Reading nanobody edits at the surface of a PadR family regulator

The binder covers an arginine-rich patch of helices and the neighboring strands on a PadR family transcriptional regulator from Alphaproteobacteria. All structures and binding effects here are model predictions, and none has been measured.

Target sequence: MLTTNEQMVMLAISRCGRQAYGLSIQDEMKAHGHAMTLGVLYTVLARLERRQLVHHRDGDATPERGDRAKRFYALTGAGARELRGVLRILDGLRSGPYAPQGA

Starting nanobody: QVQLQESGGGSVQPGGSLTLSCAASGYSDSIVGMGWFRQAPGKENEGVAAINLILSRTTYADSVKGRFTISRDNAKDTVYLRMNSLKPEDTAIYYCASRAGDYSFGYSYDYWGQGTQVTVSS

Computed backbone of the complex, before any changes:
Amino acid sequence: MLTTNEQMVMLAISRCGRQAYGLSIQDEMKAHGHAMTLGVLYTVLARLERRQLVHHRDGDATPERGDRAKRFYALTGAGARELRGVLRILDGLRSGPYAPQGA
Amino acid sequence: QVQLQESGGGSVQPGGSLTLSCAASGYSDSIVGMGWFRQAPGKENEGVAAINLILSRTTYADSVKGRFTISRDNAKDTVYLRMNSLKPEDTAIYYCASRAGDYSFGYSYDYWGQGTQVTVSS
Repeated sequence: MLTTNEQMVMLAISRCGRQAYGLSIQDEMKAHGHAMTLGVLYTVLARLERRQLVHHRDGDATPERGDRAKRFYALTGAGARELRGVLRILDGLRSGPYAPQGA
Repeated sequence: QVQLQESGGGSVQPGGSLTLSCAASGYSDSIVGMGWFRQAPGKENEGVAAINLILSRTTYADSVKGRFTISRDNAKDTVYLRMNSLKPEDTAIYYCASRAGDYSFGYSYDYWGQGTQVTVSS
């Protein structure tokens, strides 16, 4: 079962595409009204990785980051399956004659 | 493991319409994107349209924008390509392809269908 924070982080990863790293994931969530600290974010990412729902790759260091490599995240196949399963349920519950118009 | 089956191809006159379908099966709930590609005789394979299955975002080749629409069935792993205002230049074999949740961090398409022929001729 994915928690709300896990769902939000996984969606933010998907929105960042190939550029999903700590700060970009955080910025994506903030842009949509969810202020998650980097500490909480890295805790959620570690849990998702232990569950094999995401994995990471370290990129090359850049001068902008003081030569520290960025850690890029992506959904695994299992992560995609879990997230799509939840989204299908949520989409079903939001639709039909009793759902609010306009999400 | 993911299996893709295209359908809906055929022959039409210029200005006509066709809708292609692609049904995914096997570990298909793990895919994150699906797309349509085409290959005309003597030409290279070209991307036509794609949809992100997590975000529901779509993209199109410039040559088909405004004429083609990719969509999906939310209840099934099926995507559609509605092709309007067809031109002889659209004649090709159309392939469905899927992209899995990504062990490679790439945009490569891992699984391909067999293709369906679309012929636009007067």

Numbering runs sequentially along each chain, without an antibody scheme. Edits always refer to the binder. Each candidate is made from the reference, the best design so far, and compared with it.

Problem: Does L55→Y in CDR2 disrupt the binder's association with the target?

Solution: Yes, severe disruption is predicted. Leucine rests against target S14 and R15, whereas the tyrosine candidate has no reliable placement. The larger ring may not fit against this helix.

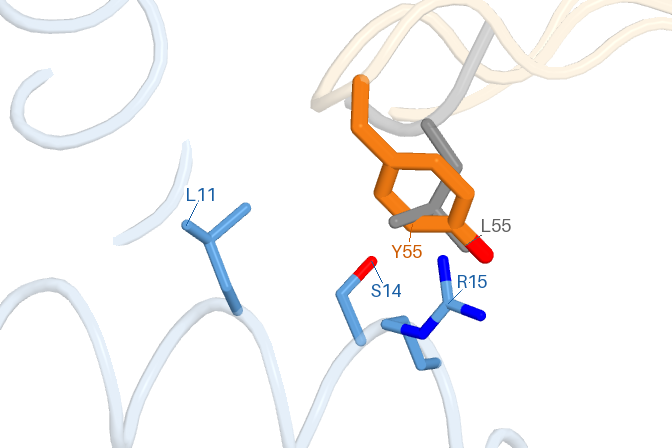
L55→Y near target L11, S14 and R15, with the old side chain gray, the new one orange and the target's residues blue. Throughout, dashed lines are the polar contacts of just the one model drawn; the text counts only contacts that most of the models share.

Problem: Assume S30→N in CDR1 and F105→Y in CDR3 are introduced. Is binding predicted to drop?

Solution: Yes, it is predicted to drop sharply. Serine touches target G77, and phenylalanine lies across target H55 to R57 and F72 to A74. The candidate cannot be placed with confidence, so neither edit can be singled out.

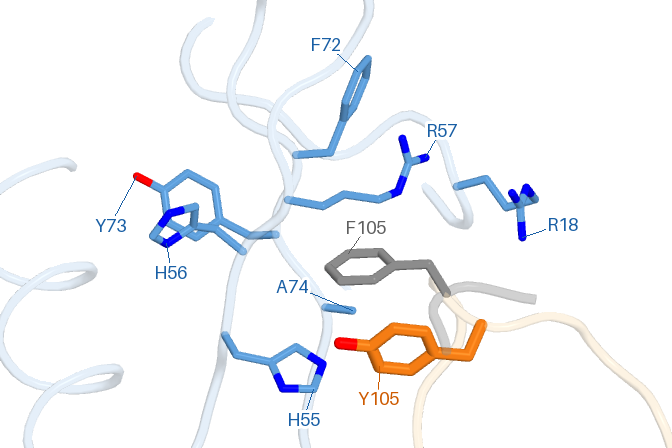
F105→Y with target R18, H55 to R57 and F72 to A74.

Problem: Evaluate how L53→A in CDR2 affects this binder compared with the reference.

Solution: It probably underperforms. Leucine leans on target R84, and with alanine the binding position becomes uncertain. A methyl group is likely too short to cover the arginine's hydrocarbon stem.

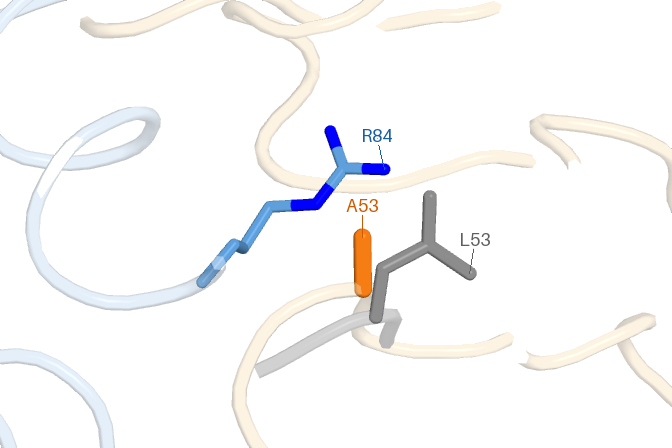
L53→A beside target R84.

Problem: Do S30→E in CDR1, with Y103→F and F105→W in CDR3, disrupt association?

Solution: No, association is predicted to improve, and this candidate becomes the reference. E30 still touches target G77 and adds a salt bridge to target R81. W105 keeps the old ring's contacts and hydrogen-bonds to target H55. These gains plausibly outweigh F103 leaving target H55 and T76, and binder D102 losing its backbone hydrogen bond to target L75, though no edit is tested alone.

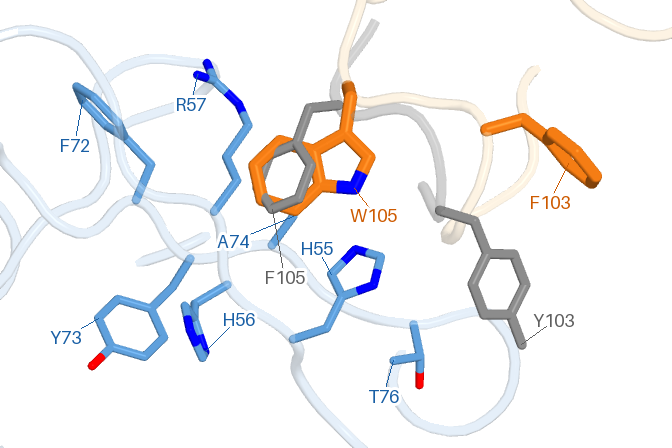
F105→W and Y103→F with target H55 to R57, F72 to A74 and T76.

Problem: Assume S28→A in CDR1 and A100→T in CDR3 are introduced. Is binding predicted to drop?

Solution: No, it is predicted to rise, and both edits carry forward. Position 28 hydrogen-bonds to target R84 through its backbone either way, and position 100 makes no lasting target contact before or after. The contacts do not explain the gain.

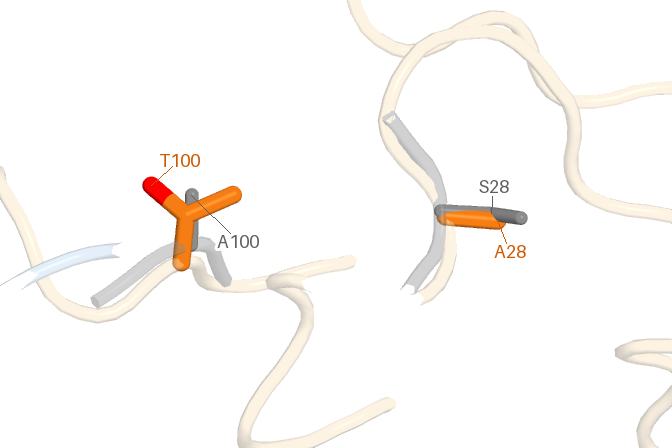
S28→A and A100→T, with no target residue near enough to draw.

Problem: Evaluate L55→H in CDR2 together with Y107→Q in CDR3.

Solution: The candidate probably falls far short of the reference. Histidine keeps leucine's contacts with target S14 and R15 and hydrogen-bonds to the S14 backbone, while binder D102 regains its bond to target L75. Glutamine, however, only grazes target R18, where tyrosine lay against it. Losing that ring, or putting a polar group at 55, may cost more than the new bonds return.

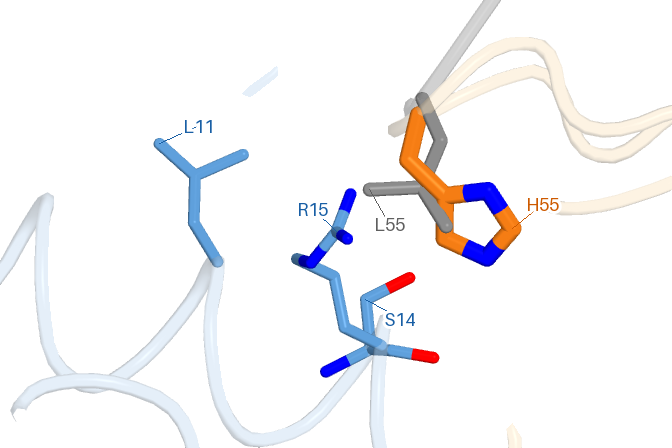
L55→H near target L11, S14 and R15.

Problem: Do E30→H in CDR1 and I54→Y in CDR2 disrupt association?

Solution: Yes, heavy disruption is predicted, with no dependable arrangement of the complex. Histidine removes the negative charge paired with target R81. Tyrosine may also crowd the largely nonpolar hollow that isoleucine fills among target S14, L75, L83 and R84.

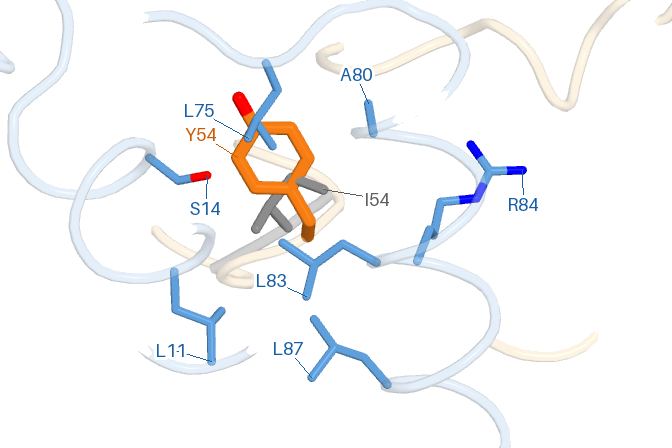
I54→Y among target S14, L75, A80, L83 and R84.

Problem: Assume G33→V in CDR1 is introduced. Is binding predicted to drop?

Solution: No, it is predicted to rise, giving a new reference. Neither residue keeps contact with the target, but binder I54 trades target S14 for A80. Valine restricts the backbone more than glycine does, so it may help indirectly by shaping the loops.

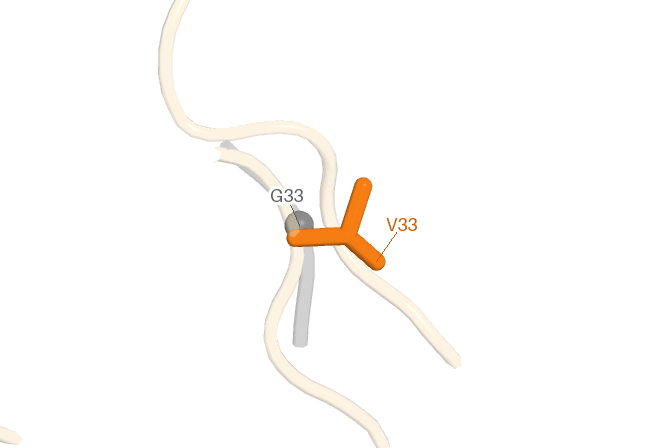
G33→V, with no target residue within drawing range.

Problem: Evaluate V32→I in CDR1 with S104→P and Y107→F in CDR3.

Solution: The candidate probably matches the reference, which stays in place. Isoleucine settles against target A80, which valine only brushes, and proline grazes target H55 and A74, where serine has no stable contact. Phenylalanine still lies on target R18, suggesting that tyrosine's hydroxyl is dispensable.

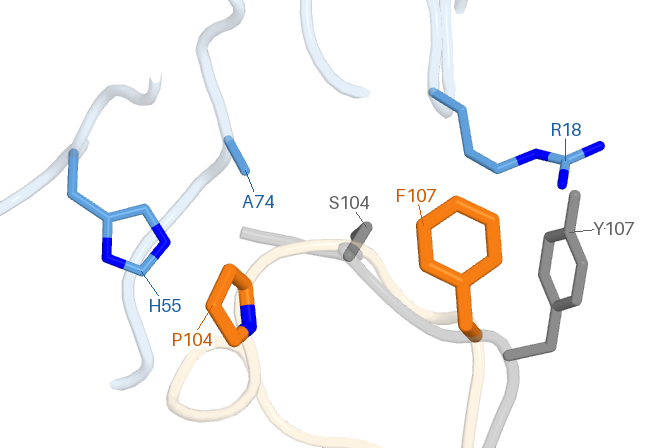
Y107→F and S104→P near target R18, H55 and A74.

Problem: Do I31→N in CDR1, L53→I in CDR2 and F103→L in CDR3 disrupt association?

Solution: Yes, the predicted loss is large. Position 31 loses its backbone hydrogen bond to target R84, and isoleucine at 53 only skims that arginine. Position 103 has no persistent target contact either way. A looser hold on R84 is a plausible cause.

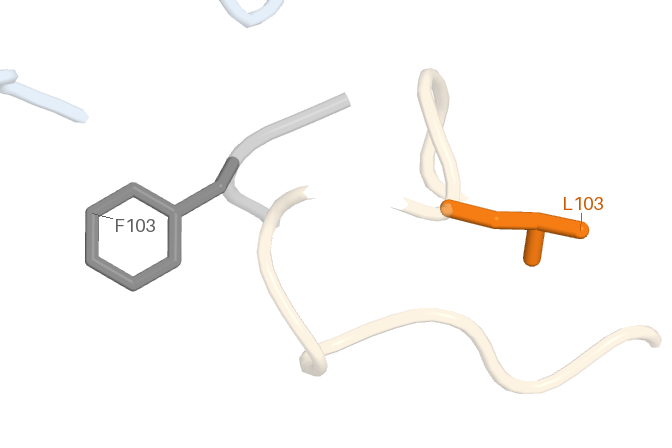
F103→L, with the old binder overlaid on the new pose and no target residue near enough to draw.

Problem: Assume I31→A in CDR1, I54→V in CDR2 and Y107→L in CDR3 are introduced. Is binding predicted to drop?

Solution: Yes, a steep drop is predicted. Alanine preserves the backbone bond to target R84. The shorter valine keeps target L83 and picks up S14 but loses A80 and R84, while leucine lets go of target R18. Reduced packing at both sites may be responsible.

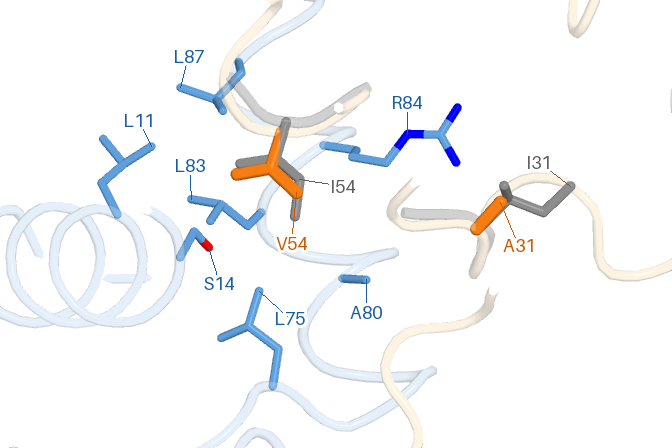
I54→V and I31→A, with target S14, A80, L83 and R84 among the residues drawn.

Problem: Evaluate D29→W in CDR1 with G101→I and Y107→E in CDR3.

Solution: The candidate probably underperforms by a wide margin. Tryptophan keeps aspartate's contacts with target R81 and R84 and reaches R88, while position 101 still only brushes the target. Glutamate replaces ring packing on target R18 with a salt bridge. In the framework, binder D77 pairs with target R88, and binder R72 no longer sits near target R84. These changes look favorable and leave the loss unexplained, though removing an acid beside arginines, a flexible glycine or the ring could each contribute.

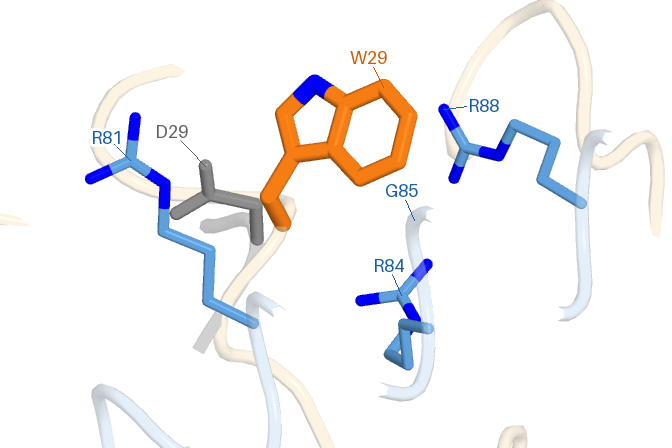
D29→W beside target R81, R84, G85 and R88.

Problem: Do A28→L, E30→N and I31→L, all in CDR1, disrupt association?

Solution: Yes, strong disruption is predicted, and the binder has no trustworthy placement. In the reference, positions 28 and 31 hydrogen-bond to target R84 through their backbones. The leucines may distort that loop, and neutral asparagine cannot replace the salt bridge to target R81.

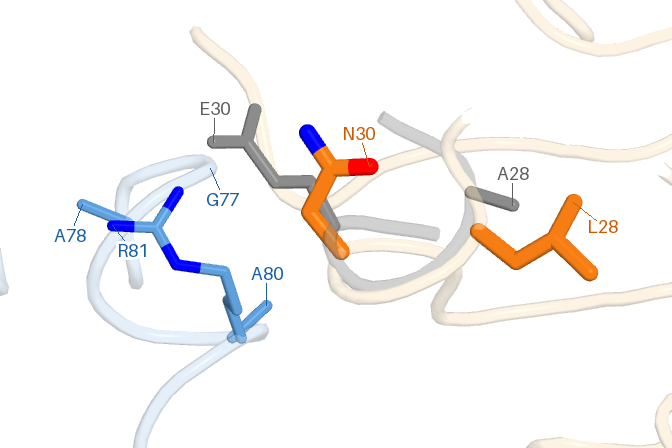
E30→N and A28→L near target G77, A78, A80 and R81.

Problem: Assume I31→M in CDR1, with D102→Q and S104→R in CDR3, is introduced. Is binding predicted to drop?

Solution: Yes, it is predicted to drop. Methionine keeps the backbone bond to target R84, and arginine, like serine, finds no steady partner. Glutamine presses on target A74 and L75 and bonds to the L75 backbone, where aspartate only grazes L75 and T76. Despite this closer contact, a more positive binder may suit the basic surface poorly.

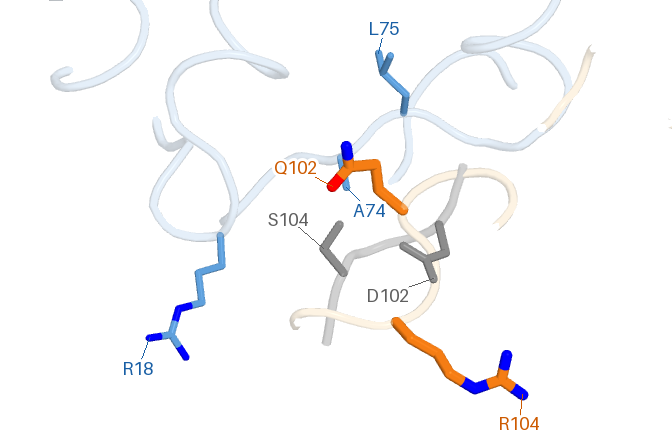
D102→Q and S104→R near target R18, A74 and L75.

Problem: Evaluate I31→T in CDR1 with D102→H in CDR3.

Solution: The candidate probably does much worse than the reference. Threonine retains the backbone bond to target R84, and histidine, much like aspartate, only skims target L75 to G77. Binder I54 slips from target A80 back to S14. These small shifts do not account for so large a loss.

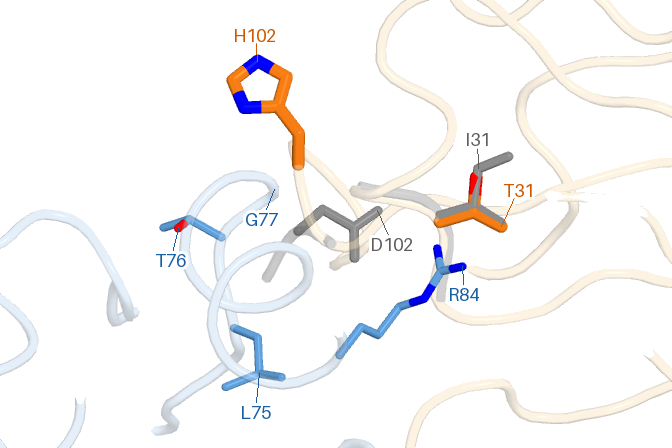
D102→H and I31→T near target L75, T76, G77 and R84.

Problem: Does D102→Y in CDR3 disrupt association?

Solution: Yes, weaker association is predicted, even though tyrosine turns aspartate's glancing contact into packing on target A74 and a backbone bond with target L75. Glutamine, histidine and tyrosine all remove a negative charge, so aspartate may help through longer-range attraction to the target's arginines.

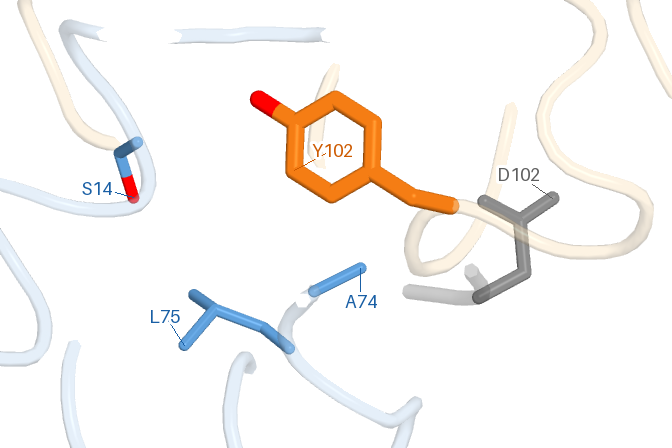
D102→Y near target S14, A74 and L75.

The best design carries S28→A, S30→E, G33→V, A100→T, Y103→F and F105→W. It is predicted to bind far better than the start, with moderate confidence in its interface.

Best design: QVQLQESGGGSVQPGGSLTLSCAASGYADEIVVMGWFRQAPGKENEGVAAINLILSRTTYADSVKGRFTISRDNAKDTVYLRMNSLKPEDTAIYYCASRTGDFSWGYSYDYWGQGTQVTVSS

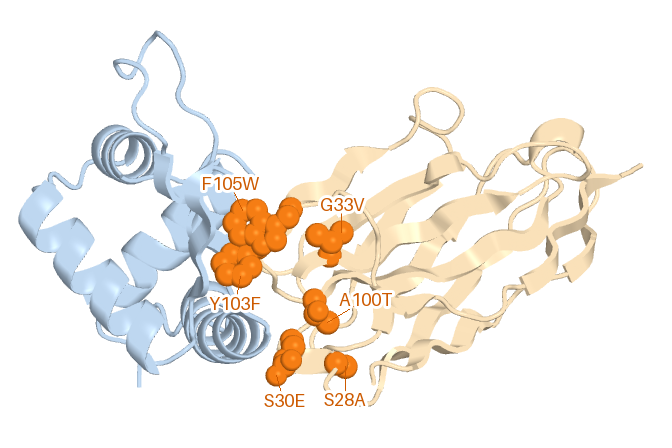
The whole final complex, with the target pale blue, the binder pale orange and side chains that differ from the start as orange spheres.

The predictions favor a binder built around target R84, held by the backbones of binder positions 28, 29 and 31, leucine at 53 and framework D77. They favor glutamate at binder position 30 for target R81, isoleucine at 54 against target A80 and L83, and leucine at 55 against target S14 and R15. In CDR3, they favor tryptophan at 105 over target H56, R57 and F72, an aromatic ring at 107 for target R18, and aspartate at 102. Valine at 33 appears to help without direct contact.

The predictions disfavor shortening binder position 53, placing rings at 54 or 55, removing acids and replacing I31, although much of this evidence comes from combined edits. Extra hydrogen bonds or salt bridges alone do not ensure better predicted binding.